# Designing a nanobody against a Flavobacteriaceae protein

The target is a nucleotide modification associated domain-containing protein from Flavobacteriaceae. The binding site lies on its helices and mixes polar, charged and hydrophobic side chains.

Target sequence: MNKTIAQYNEVISQCKQLFVSKMTDYGSAWRILRLPSLTDQIFIKAQRIRGLQENKPRKIQEDETAEFVGIVNYSAMALIQIEKGVAQQPDLDTQQATQWYDKVVEQTRQLMEDKTTIMARLGVICESVHLLI

Starting nanobody: QVQLVESGGGLVQAGGSLRLSCGASGTSFSRLSMGWYRQASGKQRELVASISKKGGTNYADSVKGRFTISRDNAKNTVYLQMNSLKPEDTAVYYCKALWMSRDDDSFYWGQGTQVTVSS

Here is the predicted structure of the unmutated complex.
């Protein structure tokens, strides 16, 4: 349990660095995306991971990790879109978006702690992402 | 391909200071977001500080007020100034670069530099 939460936190710190960096560079354009569009982005990244796993040994481990980090961040954005609704225009600055990101990530972490048996599956996913890093 | 080389690690007494450097090559440094991570023995790697290509910084709570991240784009270098060091800061410190585009992201890691803080 504590090991799984520590591994979750490590993975999230890397995901958050990417999320905040992209907010700084590109702003909150993702706030206008509907859920099917976010799902499409997750699907594209999953397809790229499968392609990398077809034995292309170069800087593949680092590229695969970046794709998984992208999936985590698009999932976090989808959770935000579910709760806040889709916006008509970019409506968050980096600080506001980071607060929402932290909120949905913390909700996920607390669910893991509260429902250990249910969260065993999530803990395996976090451990797998850590190993790829 | 981006290559990162850390330097500046070493042994220092508690309360002391060190400055870590990470030199980057192989791409336009001004396009990179940079970060410092650390891994203490037996622990998971954690983000210590990050700096975006536009200069926005972020710090772990455990180092706020003691550590400062900065960048010098002319020298293709990111720095971590570590003041008021504690034994708990003992770890291998890794430089990480994020190359980002709208459709594709790449991560690059340095080999790490050891920082040891004695009591």
């Amino acid at each position: 349990m504590n090991k799984t939460i520590a591994q979750y936190n490590e993975v999230i710190s890397q995901c958050k660095q990417l999320f905040v960096s992209k907010m700084t560079d590109y702003g909150s354009a993702w706030r206008i995306l509907r859920l099917p569009s976010l799902t499409d982005q997750i699907f594209i990244k999953a397809q790229r991971i499968r392609g990398l796993q077809e034995n292309k040994p170069r800087k593949i481990q680092e590229d695969e990790t970046a794709e998984f980090v992208g999936i985590v961040n698009y999932s976090a954005m989808a959770l935000i879109q579910i709760e806040k609704g889709v916006a008509q225009q970019p409506d968050l600055d980096t600080q506001q978006a980071t607060q929402w990101y932290d909120k949905v990530v913390e909700q996920t972490r607390q669910l893991m702690e509260d429902k250990t048996t249910i969260m065993a599956r999530l803990g395996v996913i976090c451990e797998s992402v850590h190993l790829l890093i | 391909q981006v290559q990162l080389v850390e330097s500046g690690g070493g042994l220092v007494q508690a309360g002391g200071s060190l400055r870590l450097s990470c030199g980057a090559s192989g791409t336009s440094f001004s396009r990179l977001s940079m970060g410092w991570y650390r891994q203490a023995s037996g622990k998971q790697r954690e983000l210590v500080a990050s700096i975006s290509k536009k200069g926005g910084t972020n710090y772990a709570d455990s180092v706020k007020g003691r550590f400062t991240i900065s960048r010098d784009n002319a020298k293709n270098t990111v720095y971590l100034q570590m003041n008021s060091l504690k034994p708990e800061d003992t770890a291998v410190y890794y430089c990480k670069a994020l190359w980002m585009s709208r459709d594709d992201d790449s991560f690059y890691w340095g080999q790490g530099t050891q920082v040891t803080v004695s009591s």

Residues are numbered sequentially along each chain, not by an antibody scheme. All structures and binding effects here are predicted by computation, and none is measured. Each candidate mutates the nanobody and is compared with the working design, the best so far.

## Phe107 to Ile

Problem: What happens when Phe107 in CDR3 becomes Ile?

Solution: The modelled interface deteriorates sharply, so the starting design stays. Phe107 lies against the target's Leu18, Thr65, Ala66 and Val69, whereas the mutant cannot be placed reliably. A smaller, branched side chain probably cannot cover this patch as the flat ring does.

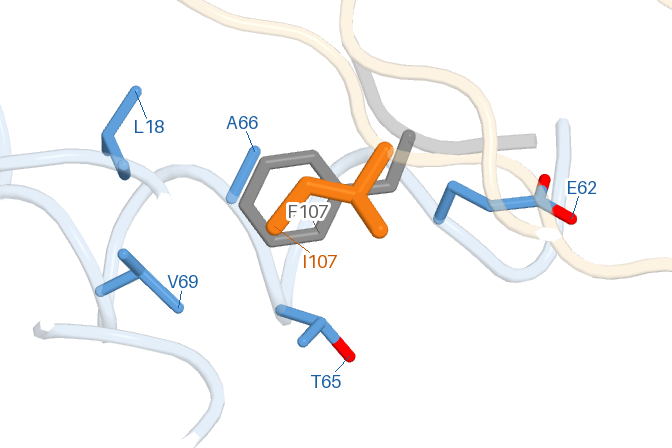
Phe107 to Ile near Leu18, Thr65, Ala66 and Val69, with the old side chain gray, the new one orange and target residues blue. Throughout, dashed lines are the polar contacts of just the one model drawn; the text counts only contacts that most of the models share.

## Lys53 to Arg, Leu98 to Ile

Problem: How do Arg53 in CDR2 and Ile98 in CDR3 fare together?

Solution: The modelled interaction gets stronger, and both mutations enter the working design. Arg53 keeps the salt bridge to the target's Asp25, and Ile98 keeps the packing against its Gln17 and Leu18. The binder's Ser33 gains hydrogen bonding to that Gln17, suggesting a subtle resettling, but neither mutation can be credited alone.

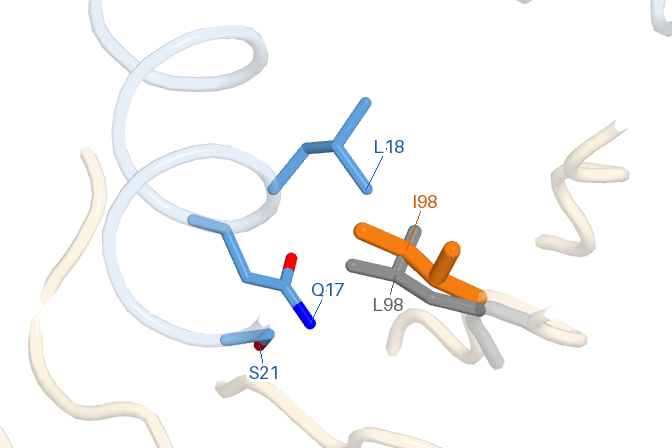
Leu98 to Ile beside the target's Gln17, Leu18 and Ser21.

## Ser50 to Gly, Asp103 to Ser

Problem: What follows from Gly50 in CDR2 and Ser103 in CDR3?

Solution: The score hardly moves, and neither is kept. Gly50 gives up serine's packing on the target's Gln17, while position 103 shifts its backbone hydrogen bond from the target's Arg48 to Lys45. Extra packing by the binder's Met100 may offset the loss.

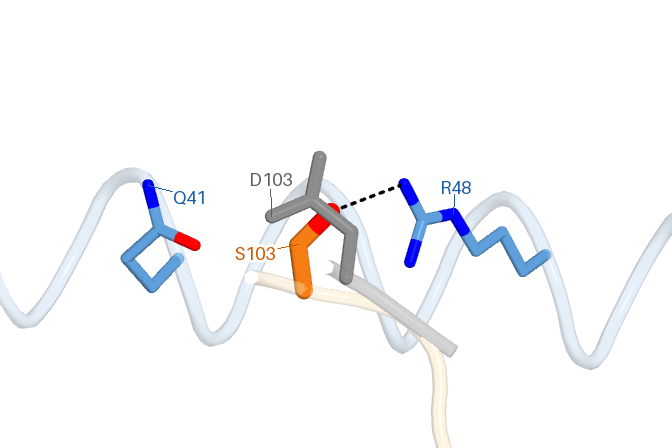
Asp103 to Ser with the target's Gln41 and Arg48.

## Ile98 to Thr, Phe107 to Tyr

Problem: What do two added hydroxyl groups do in CDR3?

Solution: This candidate is a far poorer predicted binder and is dropped. Ile98 rests on the target's Gln17 and Leu18, and Phe107 on its Thr65, Ala66 and Val69. No dependable binding pose emerges for the mutant. Burying polar groups here may be costly, though either mutation could be responsible.

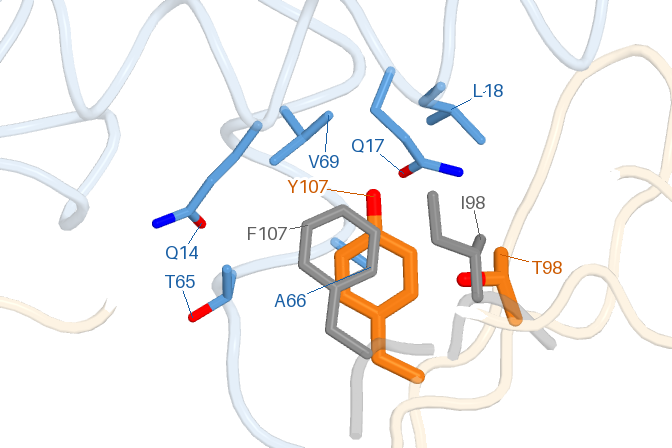
Ile98 to Thr and Phe107 to Tyr among the target's Gln17, Leu18, Thr65, Ala66 and Val69.

## Arg53 to Lys, Asn58 to Ile

Problem: How does CDR2 respond to Lys53 and Ile58?

Solution: The modelled interaction is essentially unchanged, and the working design stands. Lys53 touches the target's Asp25 without arginine's salt bridge, while Ile58 meets the target's Val20 as asparagine does. A better hydrophobic match might balance the lost charge pair.

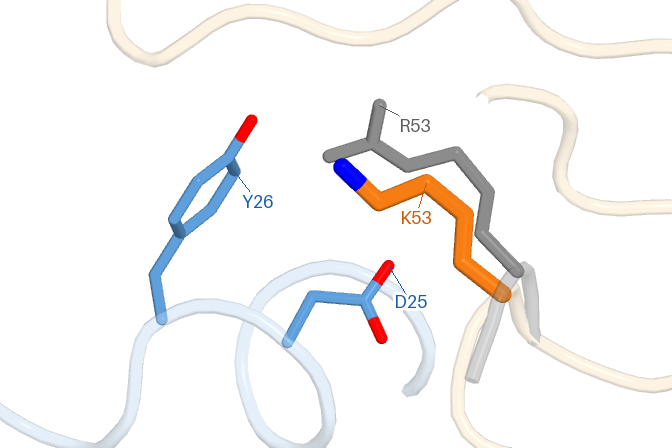
Arg53 to Lys beside the target's Asp25 and Tyr26.

## Ser106 to Lys

Problem: What does a positive charge at position 106 of CDR3 do?

Solution: The modelled interface improves, and Lys106 joins the working design. Serine only grazes the target's Asp63, whereas lysine forms a salt bridge with it. Since this mutation comes alone, its added reach and complementary charge are the likely explanation.

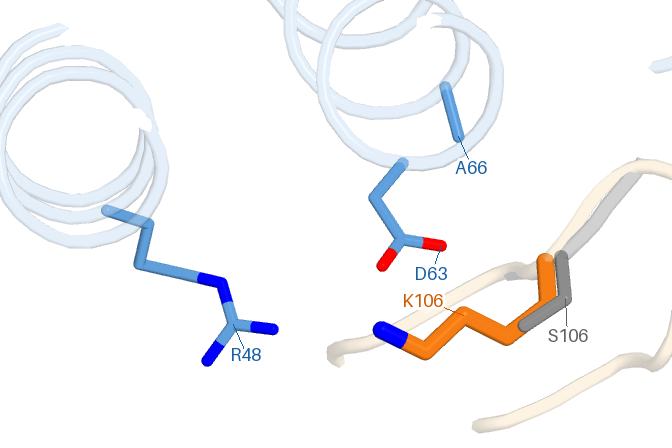
Ser106 to Lys with the target's Arg48, Asp63 and Ala66.

## Gly56 to Arg, Lys96 to Glu

Problem: What comes of Arg56 in CDR2 and Glu96 in CDR3?

Solution: The candidate is greatly inferior by the score and is discarded. Arg56 reaches the target's Thr94, where glycine has no lasting contact. Position 96 switches its hydrogen bond from the target's Gln14 to Gln17, and the binder's Tyr37 loses its packing on Ser13 and Gln14. The charge reversal may unsettle this region, but Arg56 could also contribute.

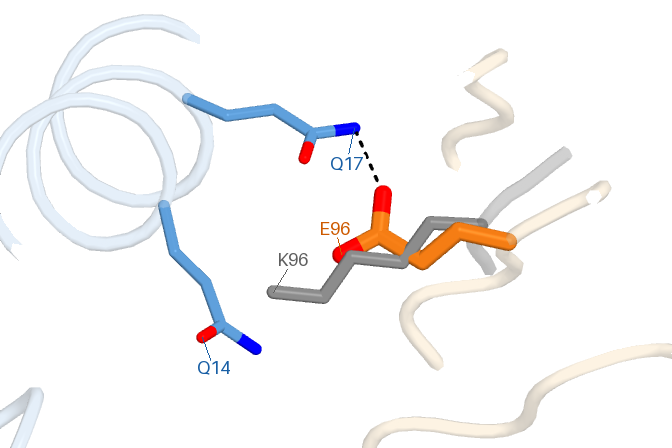
Lys96 to Glu beside the target's Gln14 and Gln17.

## Ser33 to Thr, Phe107 to Ile

Problem: How does Thr33 in CDR1 combine with Ile107?

Solution: The modelled interaction gets much weaker, so neither is adopted. Thr33 loses serine's hydrogen bond to the target's Ser21. Ile107 holds on to the target's Ala66 but loses Thr65 and Val69. Ile107 is already damaging alone, so threonine's share is uncertain.

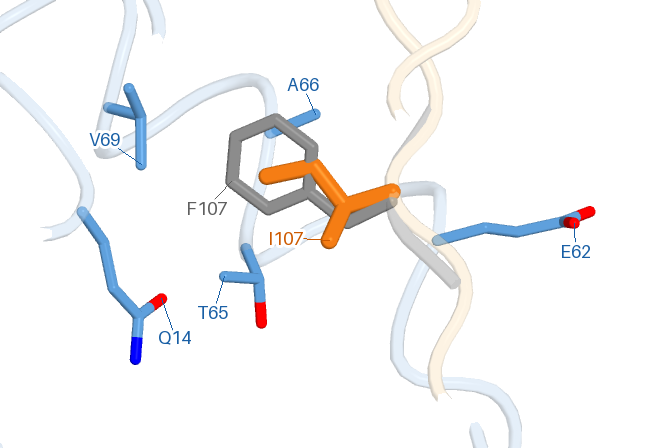
Phe107 to Ile near the target's Thr65, Ala66 and Val69.

## Asp103 to Gly

Problem: What if position 103 in CDR3 has no side chain?

Solution: Predicted binding holds level, and Asp103 stays. Aspartate here only brushes the target's Lys45, and glycine is similarly marginal near its Lys22, Lys45 and Arg48. The side chain seems to contribute little in this design.

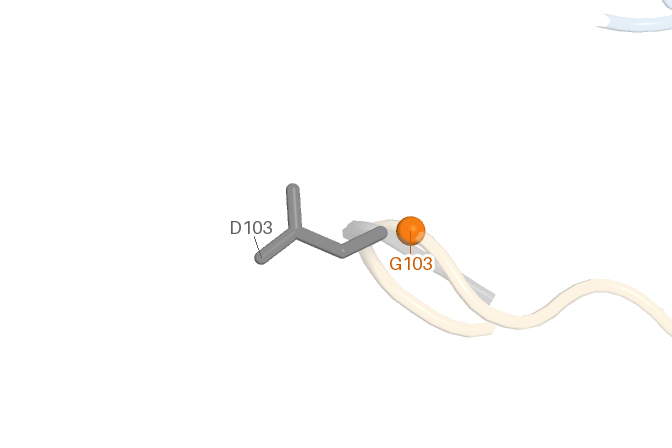
Asp103 to Gly, with no target residue close enough to be drawn.

## Lys54 to Arg, Phe107 to Tyr

Problem: What results from Arg54 in CDR2 together with Tyr107?

Solution: The result is a poorer predicted binder, which is set aside. Arg54 loses lysine's hydrogen bond to the backbone of the target's Asp25. Tyr107 retains the packing on the target's Thr65, Ala66 and Val69. The cost could come from the missing bond, the added hydroxyl or both.

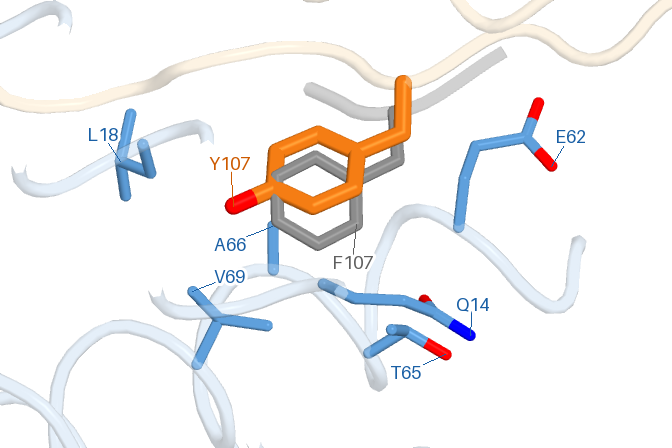
Phe107 to Tyr near the target's Leu18, Thr65, Ala66 and Val69.

## Gly35 to Asp, Ser52 to Gly

Problem: How do Asp35 in CDR1 and Gly52 in CDR2 perform?

Solution: The modelled interface deteriorates, and both are left behind. Gly52 loses serine's hydrogen bond and packing with the target's Thr24, while Asp35, like glycine, scarcely meets its Gln17. The binder's Ser33 and Tyr37 also lose hydrogen bonds, suggesting a wider disturbance of the polar network.

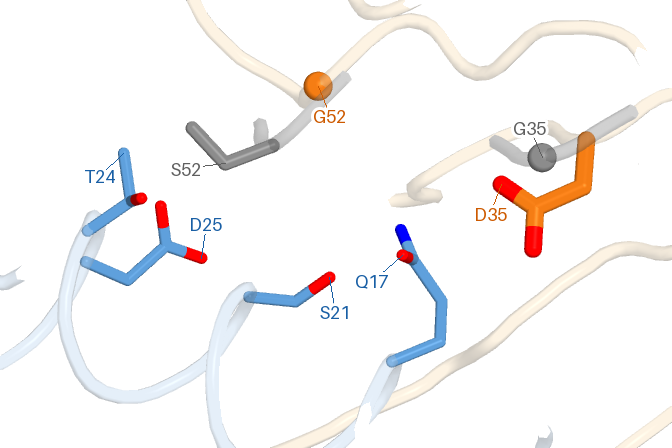
Gly35 to Asp and Ser52 to Gly with the target's Gln17, Ser21, Thr24 and Asp25.

## Met100 to Ile

Problem: What does branching at position 100 of CDR3 change?

Solution: The two designs score about equally, and Met100 remains. Methionine spans the target's Leu18, Ser21 and Lys22, while isoleucine reaches only Ser21. The contacts do not clearly explain why this costs so little.

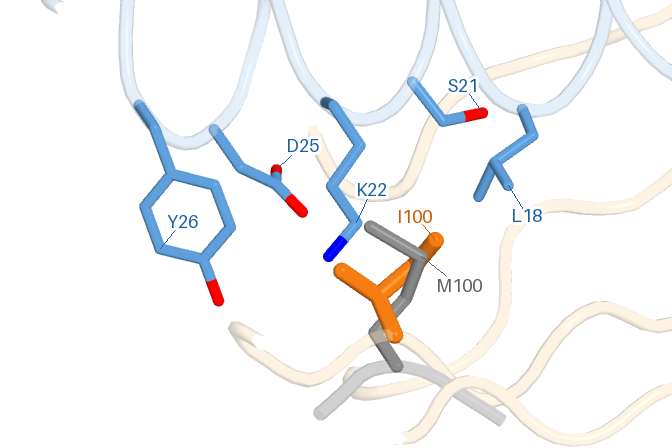
Met100 to Ile near the target's Leu18, Ser21 and Lys22.

## Lys96 to Glu, Phe107 to Met

Problem: What happens with Glu96 and Met107 together in CDR3?

Solution: Predicted binding falls steeply, and the working design is retained. Lys96 hydrogen bonds to the target's Gln14, and Phe107 covers its Thr65, Ala66 and Val69. The mutant's position is too uncertain to read new contacts from, and the two effects cannot be separated.

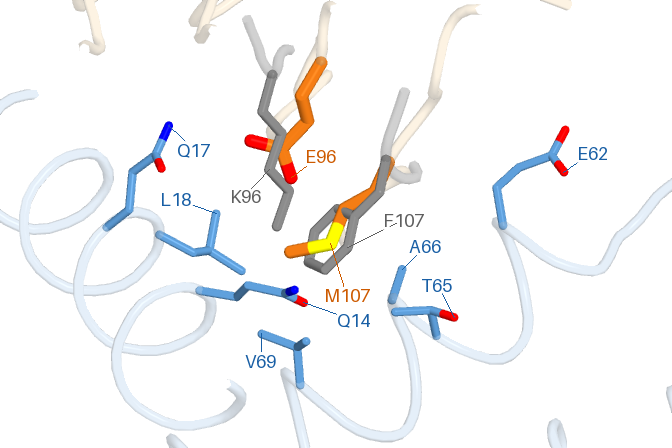
Lys96 to Glu and Phe107 to Met with the target's Gln14, Gln17, Thr65, Ala66 and Val69.

## Asn58 to Leu, Asp104 to Asn

Problem: What do Leu58 in CDR2 and Asn104 in CDR3 bring?

Solution: This candidate is superior by the score and becomes the working design. Leu58 extends the packing from the target's Val20 to its Lys16. Asn104 removes a negative charge near the target's Glu67, and the binder's Asp103 gains a salt bridge to the target's Arg48. Better packing and less repulsion plausibly help, though neither is isolated.

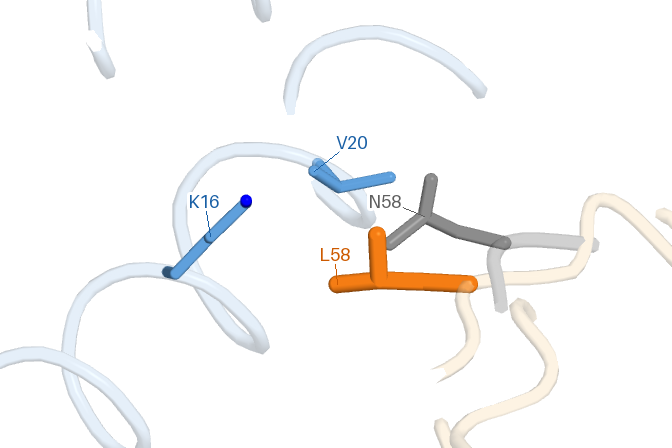
Asn58 to Leu beside the target's Lys16 and Val20.

## Met34 to Gln, Lys96 to His

Problem: What is the effect of Gln34 in CDR1 with His96?

Solution: The modelled interaction gets weaker, and neither is carried forward. Position 34 stays at the fringe of the target's Gln17. His96, like Glu96, hydrogen bonds to that Gln17 instead of Gln14, perhaps for lack of lysine's reach. Met34 usually faces a nanobody's core, so glutamine might also disturb the fold.

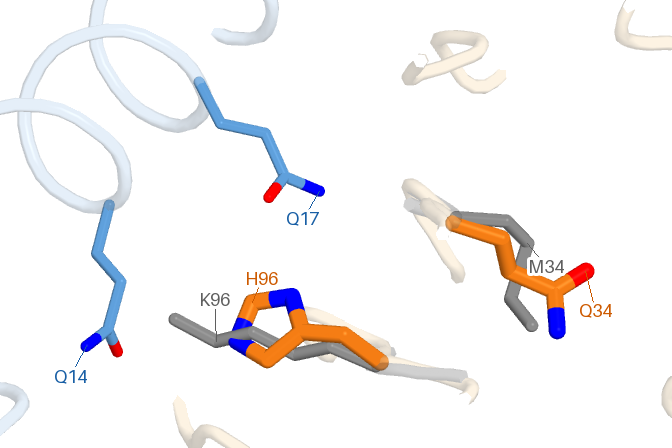
Met34 to Gln and Lys96 to His near the target's Gln14 and Gln17.

## What this target wants

The best design carries Arg53, Leu58, Ile98, Asn104 and Lys106. It is a far better predicted binder than the start, with a confidently modelled interface.

Final nanobody: QVQLVESGGGLVQAGGSLRLSCGASGTSFSRLSMGWYRQASGKQRELVASISRKGGTLYADSVKGRFTISRDNAKNTVYLQMNSLKPEDTAVYYCKAIWMSRDNDKFYWGQGTQVTVSS

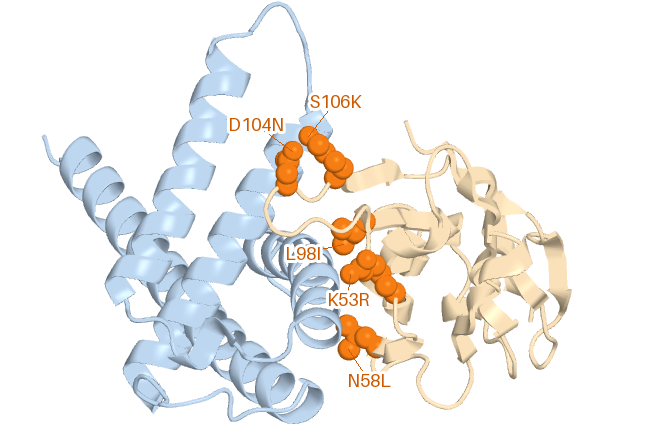
The final complex, with the target pale blue, the binder pale orange and the side chains that differ from the start as orange spheres.

The predictions favor a hydrophobic centre, with the binder's Phe107 on the target's Thr65, Ala66 and Val69, and Ile98 on its Gln17 and Leu18. Leu58 adds packing against the target's Lys16 and Val20.

Around this, they favor complementary charges: the binder's Lys106, Arg53 and Asp105 pair with the target's Asp63, Asp25 and Lys22, respectively. Only Lys106 shows its benefit in isolation. They also favor keeping the binder's Ser33, Ser52 and Lys96, which hydrogen bond to the target's Ser21, Thr24 and Gln14. Binder positions 100 and 103 appear more tolerant.

The predictions argue against replacing Phe107 with Ile, and probably with Tyr or Met. On the evidence of paired mutations, they also discourage replacing Lys96, making position 98 polar, or leaving an acid at position 104 beside the target's Glu67.